The target is the ribosome-associated translation inhibitor RaiA from the Parcubacteria group: MQINIKATNLDLTPAIREYIETKIGSLKRFLKRFEDKSEVEVFVEIARTTKHHRKGNVFNAEATFSIGKKIFRAEHSDWDIRVAIDRVRDKLQEEINEYKEMKIEKYRKR

The starting nanobody, numbered sequentially along its chain, is: QVQLQESGGGLVQAGDSLRLSCAASGRTSGIKVMGWFRQAPGKEREFVAASFFRNLVADSVKGRFTISRNNAKNTVYLQMNSLKPEDTAVYYCVAVENYPVVDLGAEESYDYWGQGTQVTVSS

Predicted structure:
């Protein structure tokens, strides 16, 4: 798994980078069998949605990858960037699990 | 409300190169994926390439075809090298807004289709 990070309207500090790599990187074990022929690249974008961070959802996190022609994507906004990243990771794990379950179900029907 | 216009098709010999272009016009701000399908005579349409947050080409053309995109011009390009007679087809530009869970190889994933441009590769 390779993780590419883009930040818009906020500084990508070493602490935030490490948090993203740890949290999104935790998906690696669920993707291992799909990386035999090509490494999965995950594109993460984090952004500050307003210049004033005192009210409402201030930050957005988004992550996207593909397995062959299938696209996986999640986003979440929160005033805490780490919470936004956590939610994105959880949503992607659910999408990966649903994808695996669909493939197992098709196998059983055959 | 998006129109796609292909150009660059034609007749070439095996081993030659061609570059296809597709310009999107209209309400283009929401387009997330642009790409190419092709249909050879007597065959079904097949996925060739897509440009989205990355570039992807079909296995059958990997190493010979590349896709690139100029977002400022809303234009996608297909560089076709080392052309073979089996590449003879009508090439369709395709596009879709937004990423619901999308299978890039499925025709029904794309809302917008160009008229097609003929590529003919003689032996």
């Amino acid at each position: 798994m390779q993780i590419n990070i883009k930040a818009t309207n906020l500084d990508l500090t070493p602490a935030i980078r490490e948090y993203i790599e740890t949290k999104i990187g935790s998906l690696k074990r669920f993707l291992k069998r799909f990386e035999d022929k090509s490494e999965v690249e995950v594109f993460v974008e984090i952004a500050r949605t307003t210049k004033h961070h005192r009210k409402g959802n201030v930050f957005n996190a988004e992550a996207t990858f593909s397995i062959g022609k299938k696209i996986f994507r999640a986003e979440h906004s929160d005033w805490d960037i780490r919470v936004a990243i956590d939610r994105v990771r959880d949503k992607l794990q659910e999408e990966i699990n649903e994808y695996k379950e669909m493939k197992i179900e098709k196998y059983r029907k055959r | 409300q998006v129109q796609l216009q292909e150009s660059g098709g034609g007749l070439v010999q095996a081993g030659d190169s061609l570059r296809l272009s597709c310009a999107a016009s209209g309400r283009t701000s929401g387009i997330k994926v642009m790409g190419w399908f092709r249909q050879a005579p007597g065959k079904e349409r097949e996925f060739v390439a897509a440009s989205f947050f990355r570039n992807l080409v079909a296995d059958s053309v990997k190493g010979r075809f590349t896709i690139s995109r100029n977002n400022a011009k809303n234009t996608v390009y297909l560089q076709m090298n080392s052309l073979k007679p089996e590449d003879t087809a009508v090439y369709y530009c395709v596009a879709v807004e937004n990423y619901p869970v999308v299978d890039l190889g499925a025709e029904e994933s794309y809302d917008y289709w160009g008229q097609g441009t003929q590529v003919t590769v003689s032996s």

All structures and outcomes below are model predictions, and none has been checked by experiment.

## Design 1: p.Phe52Tyr

Adding a hydroxyl to the binder's Phe52, in CDR2, is disfavored by the calculation. Neither this design nor the starting nanobody docks in a reliable orientation, so contacts cannot explain the difference. The starting sequence remains the parent, the best design so far.

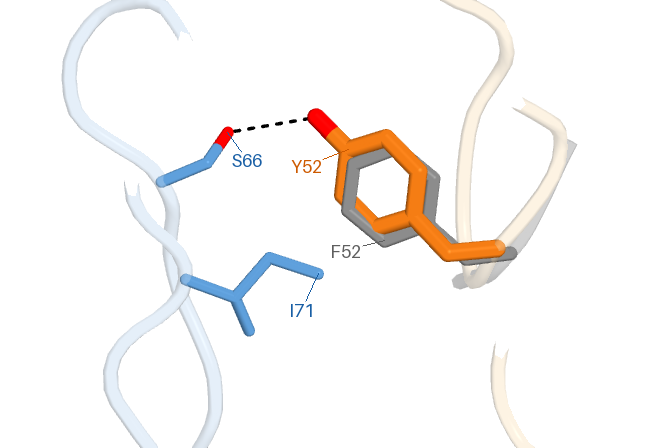
Binder p.Phe52Tyr near target Ser66 and Ile71, with the old side chain gray, the new one orange and target residues blue. In every panel, a dashed line is a polar contact in that particular model; some don't hold up in repeat predictions, and the text doesn't count them.

## Design 2: p.Leu56Phe/p.Pro100Gly

These replacements in CDR2 and CDR3 come out ahead in the prediction, and a defined pose emerges. Phe56 rests against target Ser66 and Ile71, while Gly100 grazes target Ile71 and Arg73. A broader hydrophobic face and a more flexible loop could both help, but their effects are not separated here. Both are carried forward.

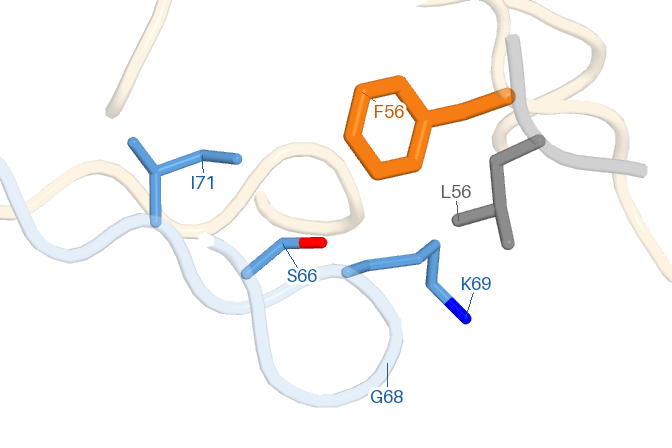
Binder p.Leu56Phe with target Ser66, Gly68, Lys69 and Ile71.

## Design 3: p.Tyr99Asp

With aspartate at CDR3 position 99, the design ranks worse. The parent's Tyr99 lies against target Arg73, and although a carboxylate could in principle pair with arginine, the pose becomes uncertain. The site appears to value a ring above an opposite charge.

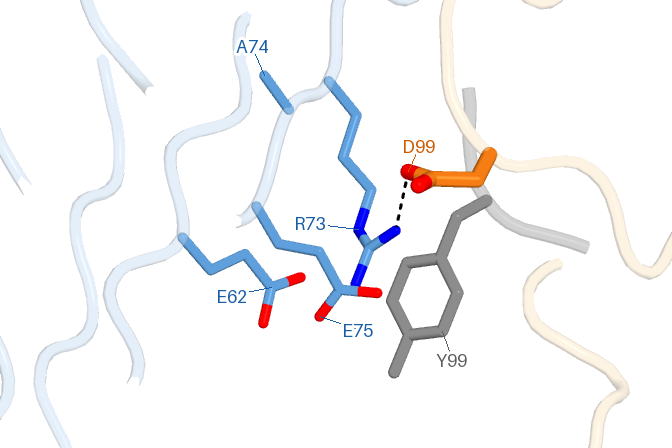
Binder p.Tyr99Asp with target Glu62, Arg73, Ala74 and Glu75.

## Design 4: p.Phe56Ala

Trimming the binder's Phe56 to alanine makes the modelled interaction much weaker. The ring that covered target Ser66 and Ile71 is gone, and no dependable pose remains. A methyl group presumably cannot fill that space, and Phe56 stays.

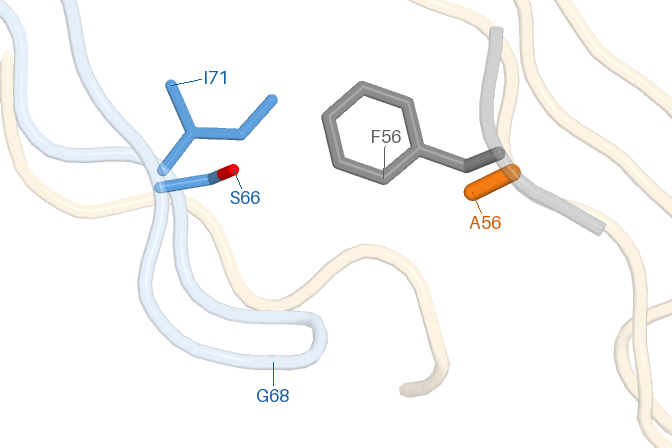
Binder p.Phe56Ala with target Ser66, Gly68 and Ile71.

## Design 5: p.Val57Tyr

Tyrosine at the next CDR2 position leaves the prediction essentially unchanged. Neither valine nor tyrosine makes lasting contact with the target, so the parent keeps Val57.

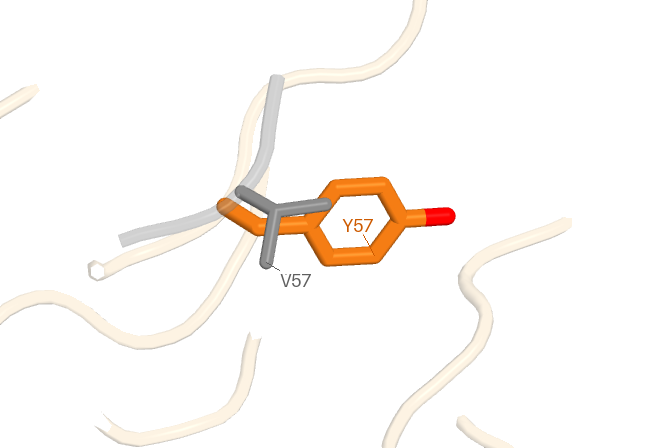
Binder p.Val57Tyr, with no target residue close enough to draw.

## Design 6: p.Phe52Tyr

Tried on the present parent, the CDR2 hydroxyl is favored by the calculation. Phe52 contacts target Ile71, whereas Tyr52 also reaches target Thr64. Elsewhere, binder Gly100 gains a main-chain hydrogen bond with target Arg73, and binder Asp103 settles against target Lys70.

The contrast with design 1 suggests that this replacement helps only once the surrounding residues support a pose. Tyr52 joins the parent.

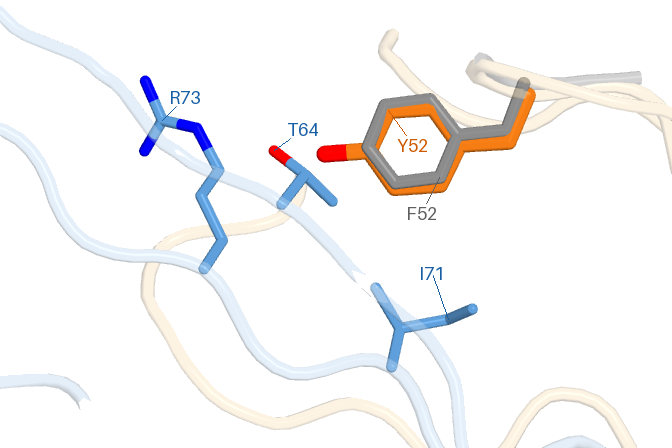
Binder p.Phe52Tyr with target Thr64, Ile71 and Arg73.

## Design 7: p.Tyr99Phe

Removing the hydroxyl from the binder's Tyr99 makes the modelled interaction much stronger. In this parent the tyrosine only brushes target Arg73, but phenylalanine packs against both Arg73 and Ile71. Binder Tyr52 gains a hydrogen bond to target Glu62 and contact with Arg73. Binder Val102 meets Ile71, while its neighbor Val101 leaves target Lys70.

A wholly nonpolar ring probably seats more easily between isoleucine and the arginine's hydrocarbon stem, which would also fit the result with aspartate. This design becomes the parent.

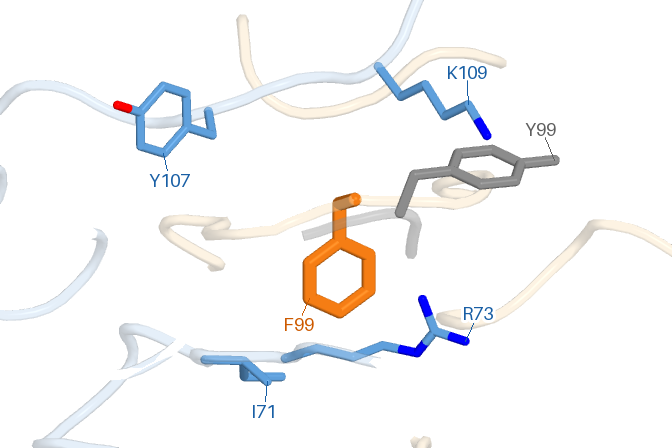
Binder p.Tyr99Phe with target Ile71, Arg73, Tyr107 and Lys109.

## Design 8: p.Val33Ile/p.Arg54Lys

This conservative pair ranks about level with the parent. In CDR1, Ile33 skims target Ile71 just as valine does. In CDR2, Lys54 trades arginine's hydrogen bond to target Ser66 for a glancing contact, and binder Tyr52 stops packing against target Arg73. These losses carry no evident net cost, but neither replacement is retained.

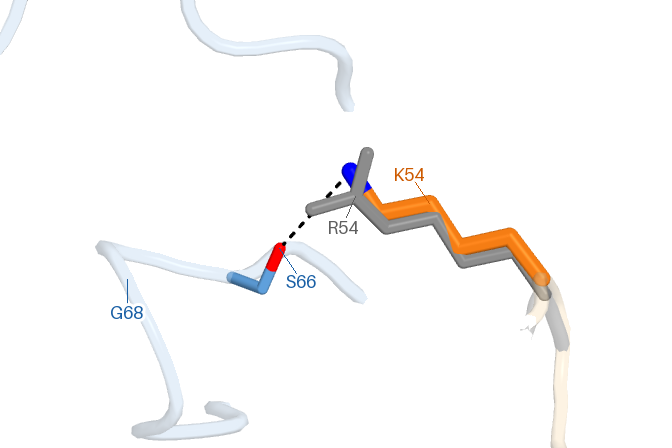
Binder p.Arg54Lys with target Ser66 and Gly68.

## Design 9: p.Phe53Ile/p.Phe99Asp

Replacing these rings in CDR2 and CDR3 puts the design far behind in the prediction. The parent's Phe53 spans target Phe43, Thr64, Phe65 and Ile71, and its Phe99 covers Ile71 and Arg73. Without them, the nanobody has no well-defined placement. Lost hydrophobic packing is a likely cause, but Asp99 is already unfavorable in design 3, so the cost of Ile53 is unknown.

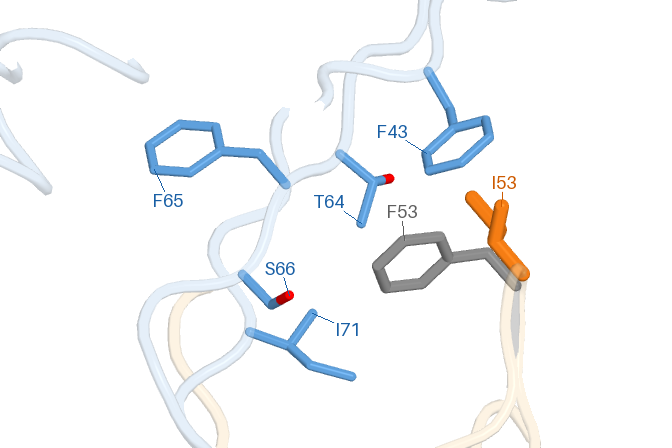
Binder p.Phe53Ile with target Phe43, Thr64, Phe65, Ser66 and Ile71.

## Design 10: p.Asp103Tyr

The calculation disfavors tyrosine at CDR3 position 103. Aspartate forms a salt bridge with target Lys70, whereas the ring lies against Lys69 and Lys70 without balancing their charge. Binder Arg54 also exchanges its hydrogen bond to target Ser66 for a salt bridge with target Glu41. Charge pairing seems to suit this lysine-rich spot better than bulk, and Asp103 stays.

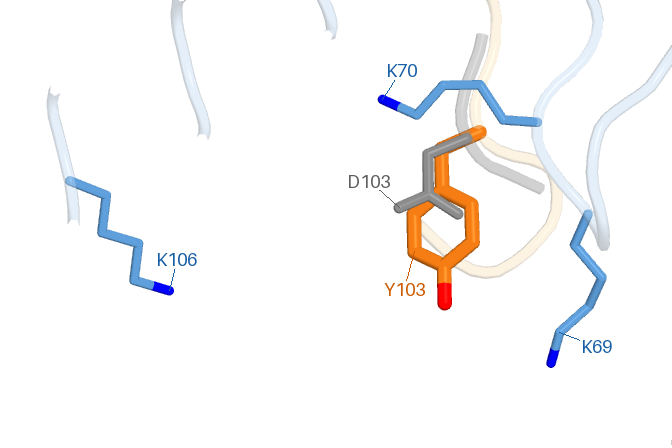
Binder p.Asp103Tyr with target Lys69, Lys70 and Lys106.

## Design 11: p.Lys32Arg/p.Tyr52Ala

Together, these CDR1 and CDR2 replacements make little difference to the ranking. Ala52 retains only a light touch on target Ile71, giving up tyrosine's packing and its hydrogen bonds to target Glu62 and Arg73. Binder Arg32, like lysine, puts a positive charge near Arg73, but also packs against it. That contact may offset the loss, or Tyr52 may matter less than its contacts imply. The parent is kept.

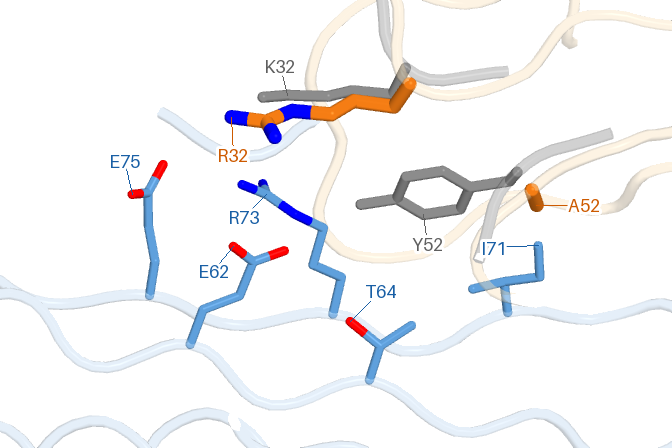
Binder p.Lys32Arg/p.Tyr52Ala with target Glu62, Thr64, Ile71, Arg73 and Glu75.

## Design 12: p.Gly100Leu

The modelled interaction gets weaker with leucine at CDR3 position 100. The main-chain hydrogen bond to target Arg73 survives, so the contacts offer no explanation. Glycine may allow a backbone shape or close approach that larger residues hinder, and it is retained.

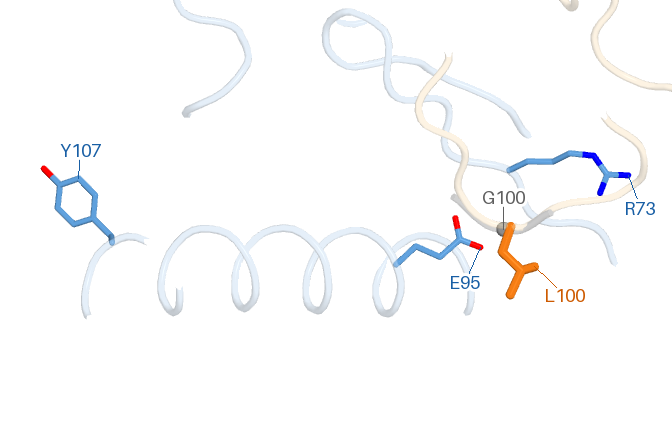
Binder p.Gly100Leu with target Arg73, Glu95 and Tyr107.

## Design 13: p.Val102Leu/p.Asp103Trp

Enlarging these adjacent CDR3 residues yields a design that ranks worse. Leu102 preserves valine's packing and main-chain hydrogen bond with target Ile71. Trp103 contacts target Lys70 and Met102 but forfeits the salt bridge, and the binder's framework Phe47 loses target Lys69. The resemblance to design 10 points toward the missing charge, although Leu102 may contribute. Neither is adopted.

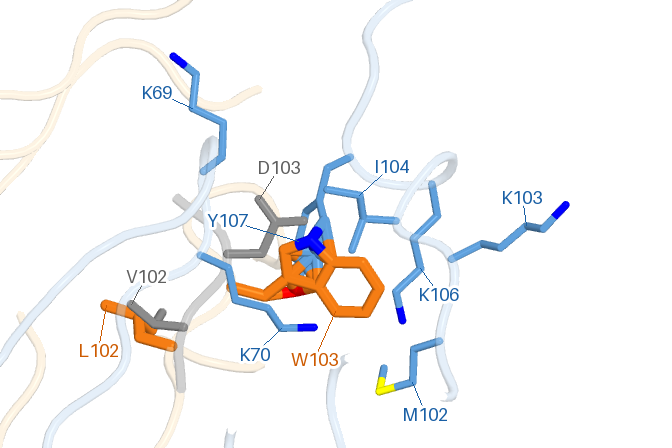
Binder p.Val102Leu/p.Asp103Trp with target Lys69, Lys70, Met102, Lys103, Ile104, Lys106 and Tyr107.

## Design 14: p.Val57Tyr

On the current parent, this CDR2 replacement is neither favored nor disfavored by the calculation. Tyrosine just reaches target Lys69, where valine has no persistent contact. So marginal a touch apparently adds little, and Val57 remains.

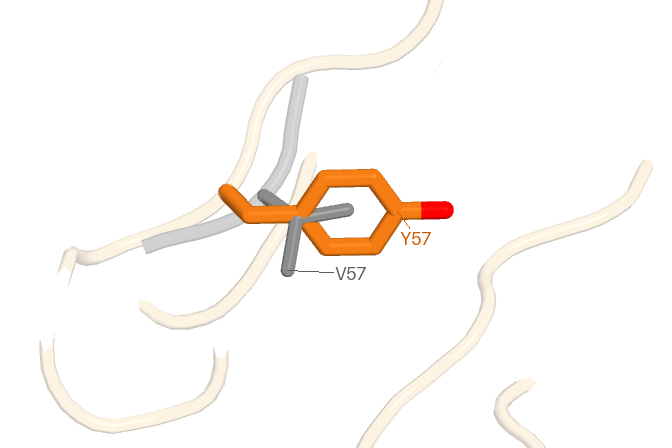
Binder p.Val57Tyr, with the target too distant for any residue to be drawn.

## Design 15: p.Gly100Pro

Restoring the original CDR3 proline comes out behind in the prediction. As with leucine, the main-chain hydrogen bond to target Arg73 persists. Both results fit a need for glycine's small size or conformational freedom, though the contacts do not establish this. Gly100 stays.

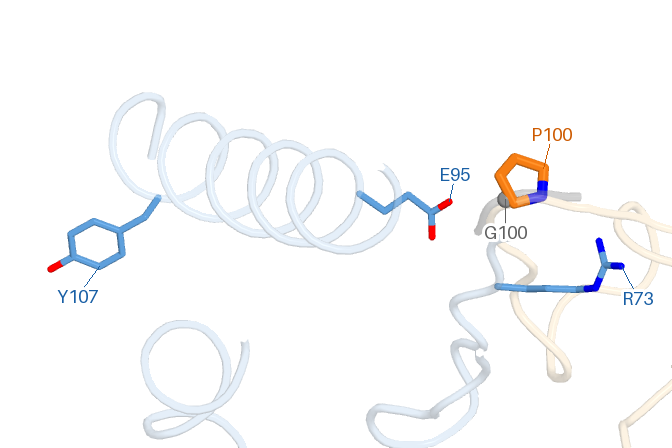
Binder p.Gly100Pro with target Arg73, Glu95 and Tyr107.

## Design 16: p.Val96Glu

Glutamate near the base of CDR3 is strongly disfavored by the calculation. Val96 makes no steady target contact, whereas Glu96 forms a salt bridge with target Arg73. Binder Asn98 and Gly100 gain hydrogen bonds to Arg73 involving the backbone, Val101 meets target Lys70, and binder Lys32 no longer sits near Arg73's like charge.

However, binder Tyr52 loses its hydrogen bond to target Glu62, and binder Phe99 comes off target Ile71. The new charge may reorganize the loop and arginine at the expense of a better fit. Val96 is kept.

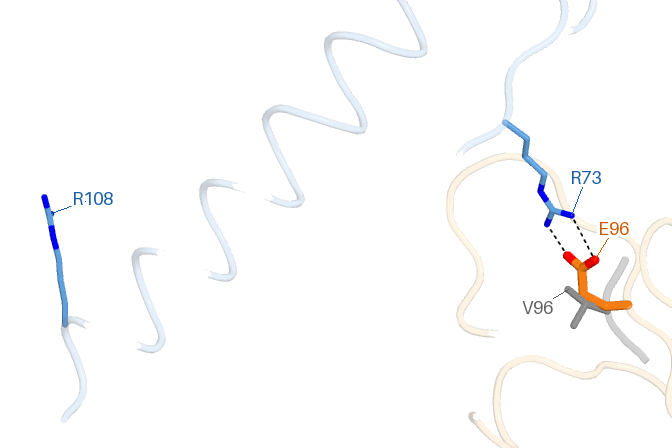
Binder p.Val96Glu with target Arg73 and Arg108.

## What the predictions favor

The best overall is design 7, p.Phe52Tyr/p.Leu56Phe/p.Tyr99Phe/p.Pro100Gly. It ranks far better than the start, with moderate confidence in its predicted interface.

Its sequence is: QVQLQESGGGLVQAGDSLRLSCAASGRTSGIKVMGWFRQAPGKEREFVAASYFRNFVADSVKGRFTISRNNAKNTVYLQMNSLKPEDTAVYYCVAVENFGVVDLGAEESYDYWGQGTQVTVSS

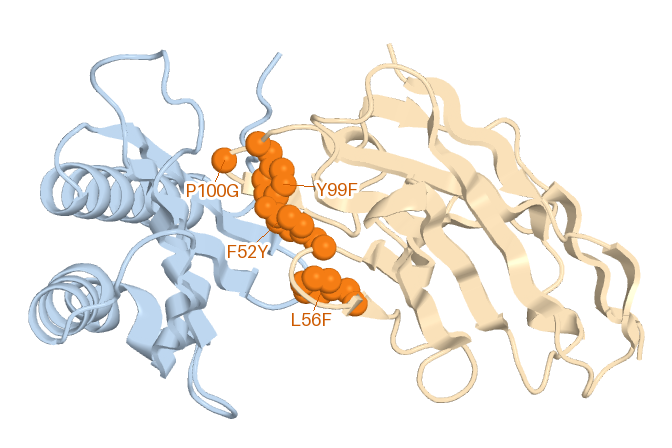
The final complex, with the target pale blue, the binder pale orange and side chains that differ from the start as orange spheres.

The predictions favor aromatic cover over the target's strand surface around Ile71. Binder Phe56 and the hydroxyl-free Phe99 have the clearest support. Phe53 extends the cover to target Phe43 and Phe65, though it is never varied alone. Tyr52 adds hydrogen bonds to target Glu62 and Arg73, but its benefit depends on context.

CDR3 fastens along the target through main-chain hydrogen bonds from Gly100, Val102 and Leu104 to target Arg73, Ile71 and Lys69, respectively, while binder Val101 packs against target Phe72, Glu95 and Tyr107. Glycine is preferred at 100 and an acidic side chain at 103, facing target Lys70. Binder Glu108 makes a similar, unvaried pairing with target Lys106.

The models argue against shrinking Phe56, putting leucine or proline at 100, or trading Asp103 for a ring, and bulk at 57 brings nothing. Acids at binder positions 96 and 99 are also to be avoided: near target Arg73, preserving nonpolar packing appears to matter more than adding a complementary charge.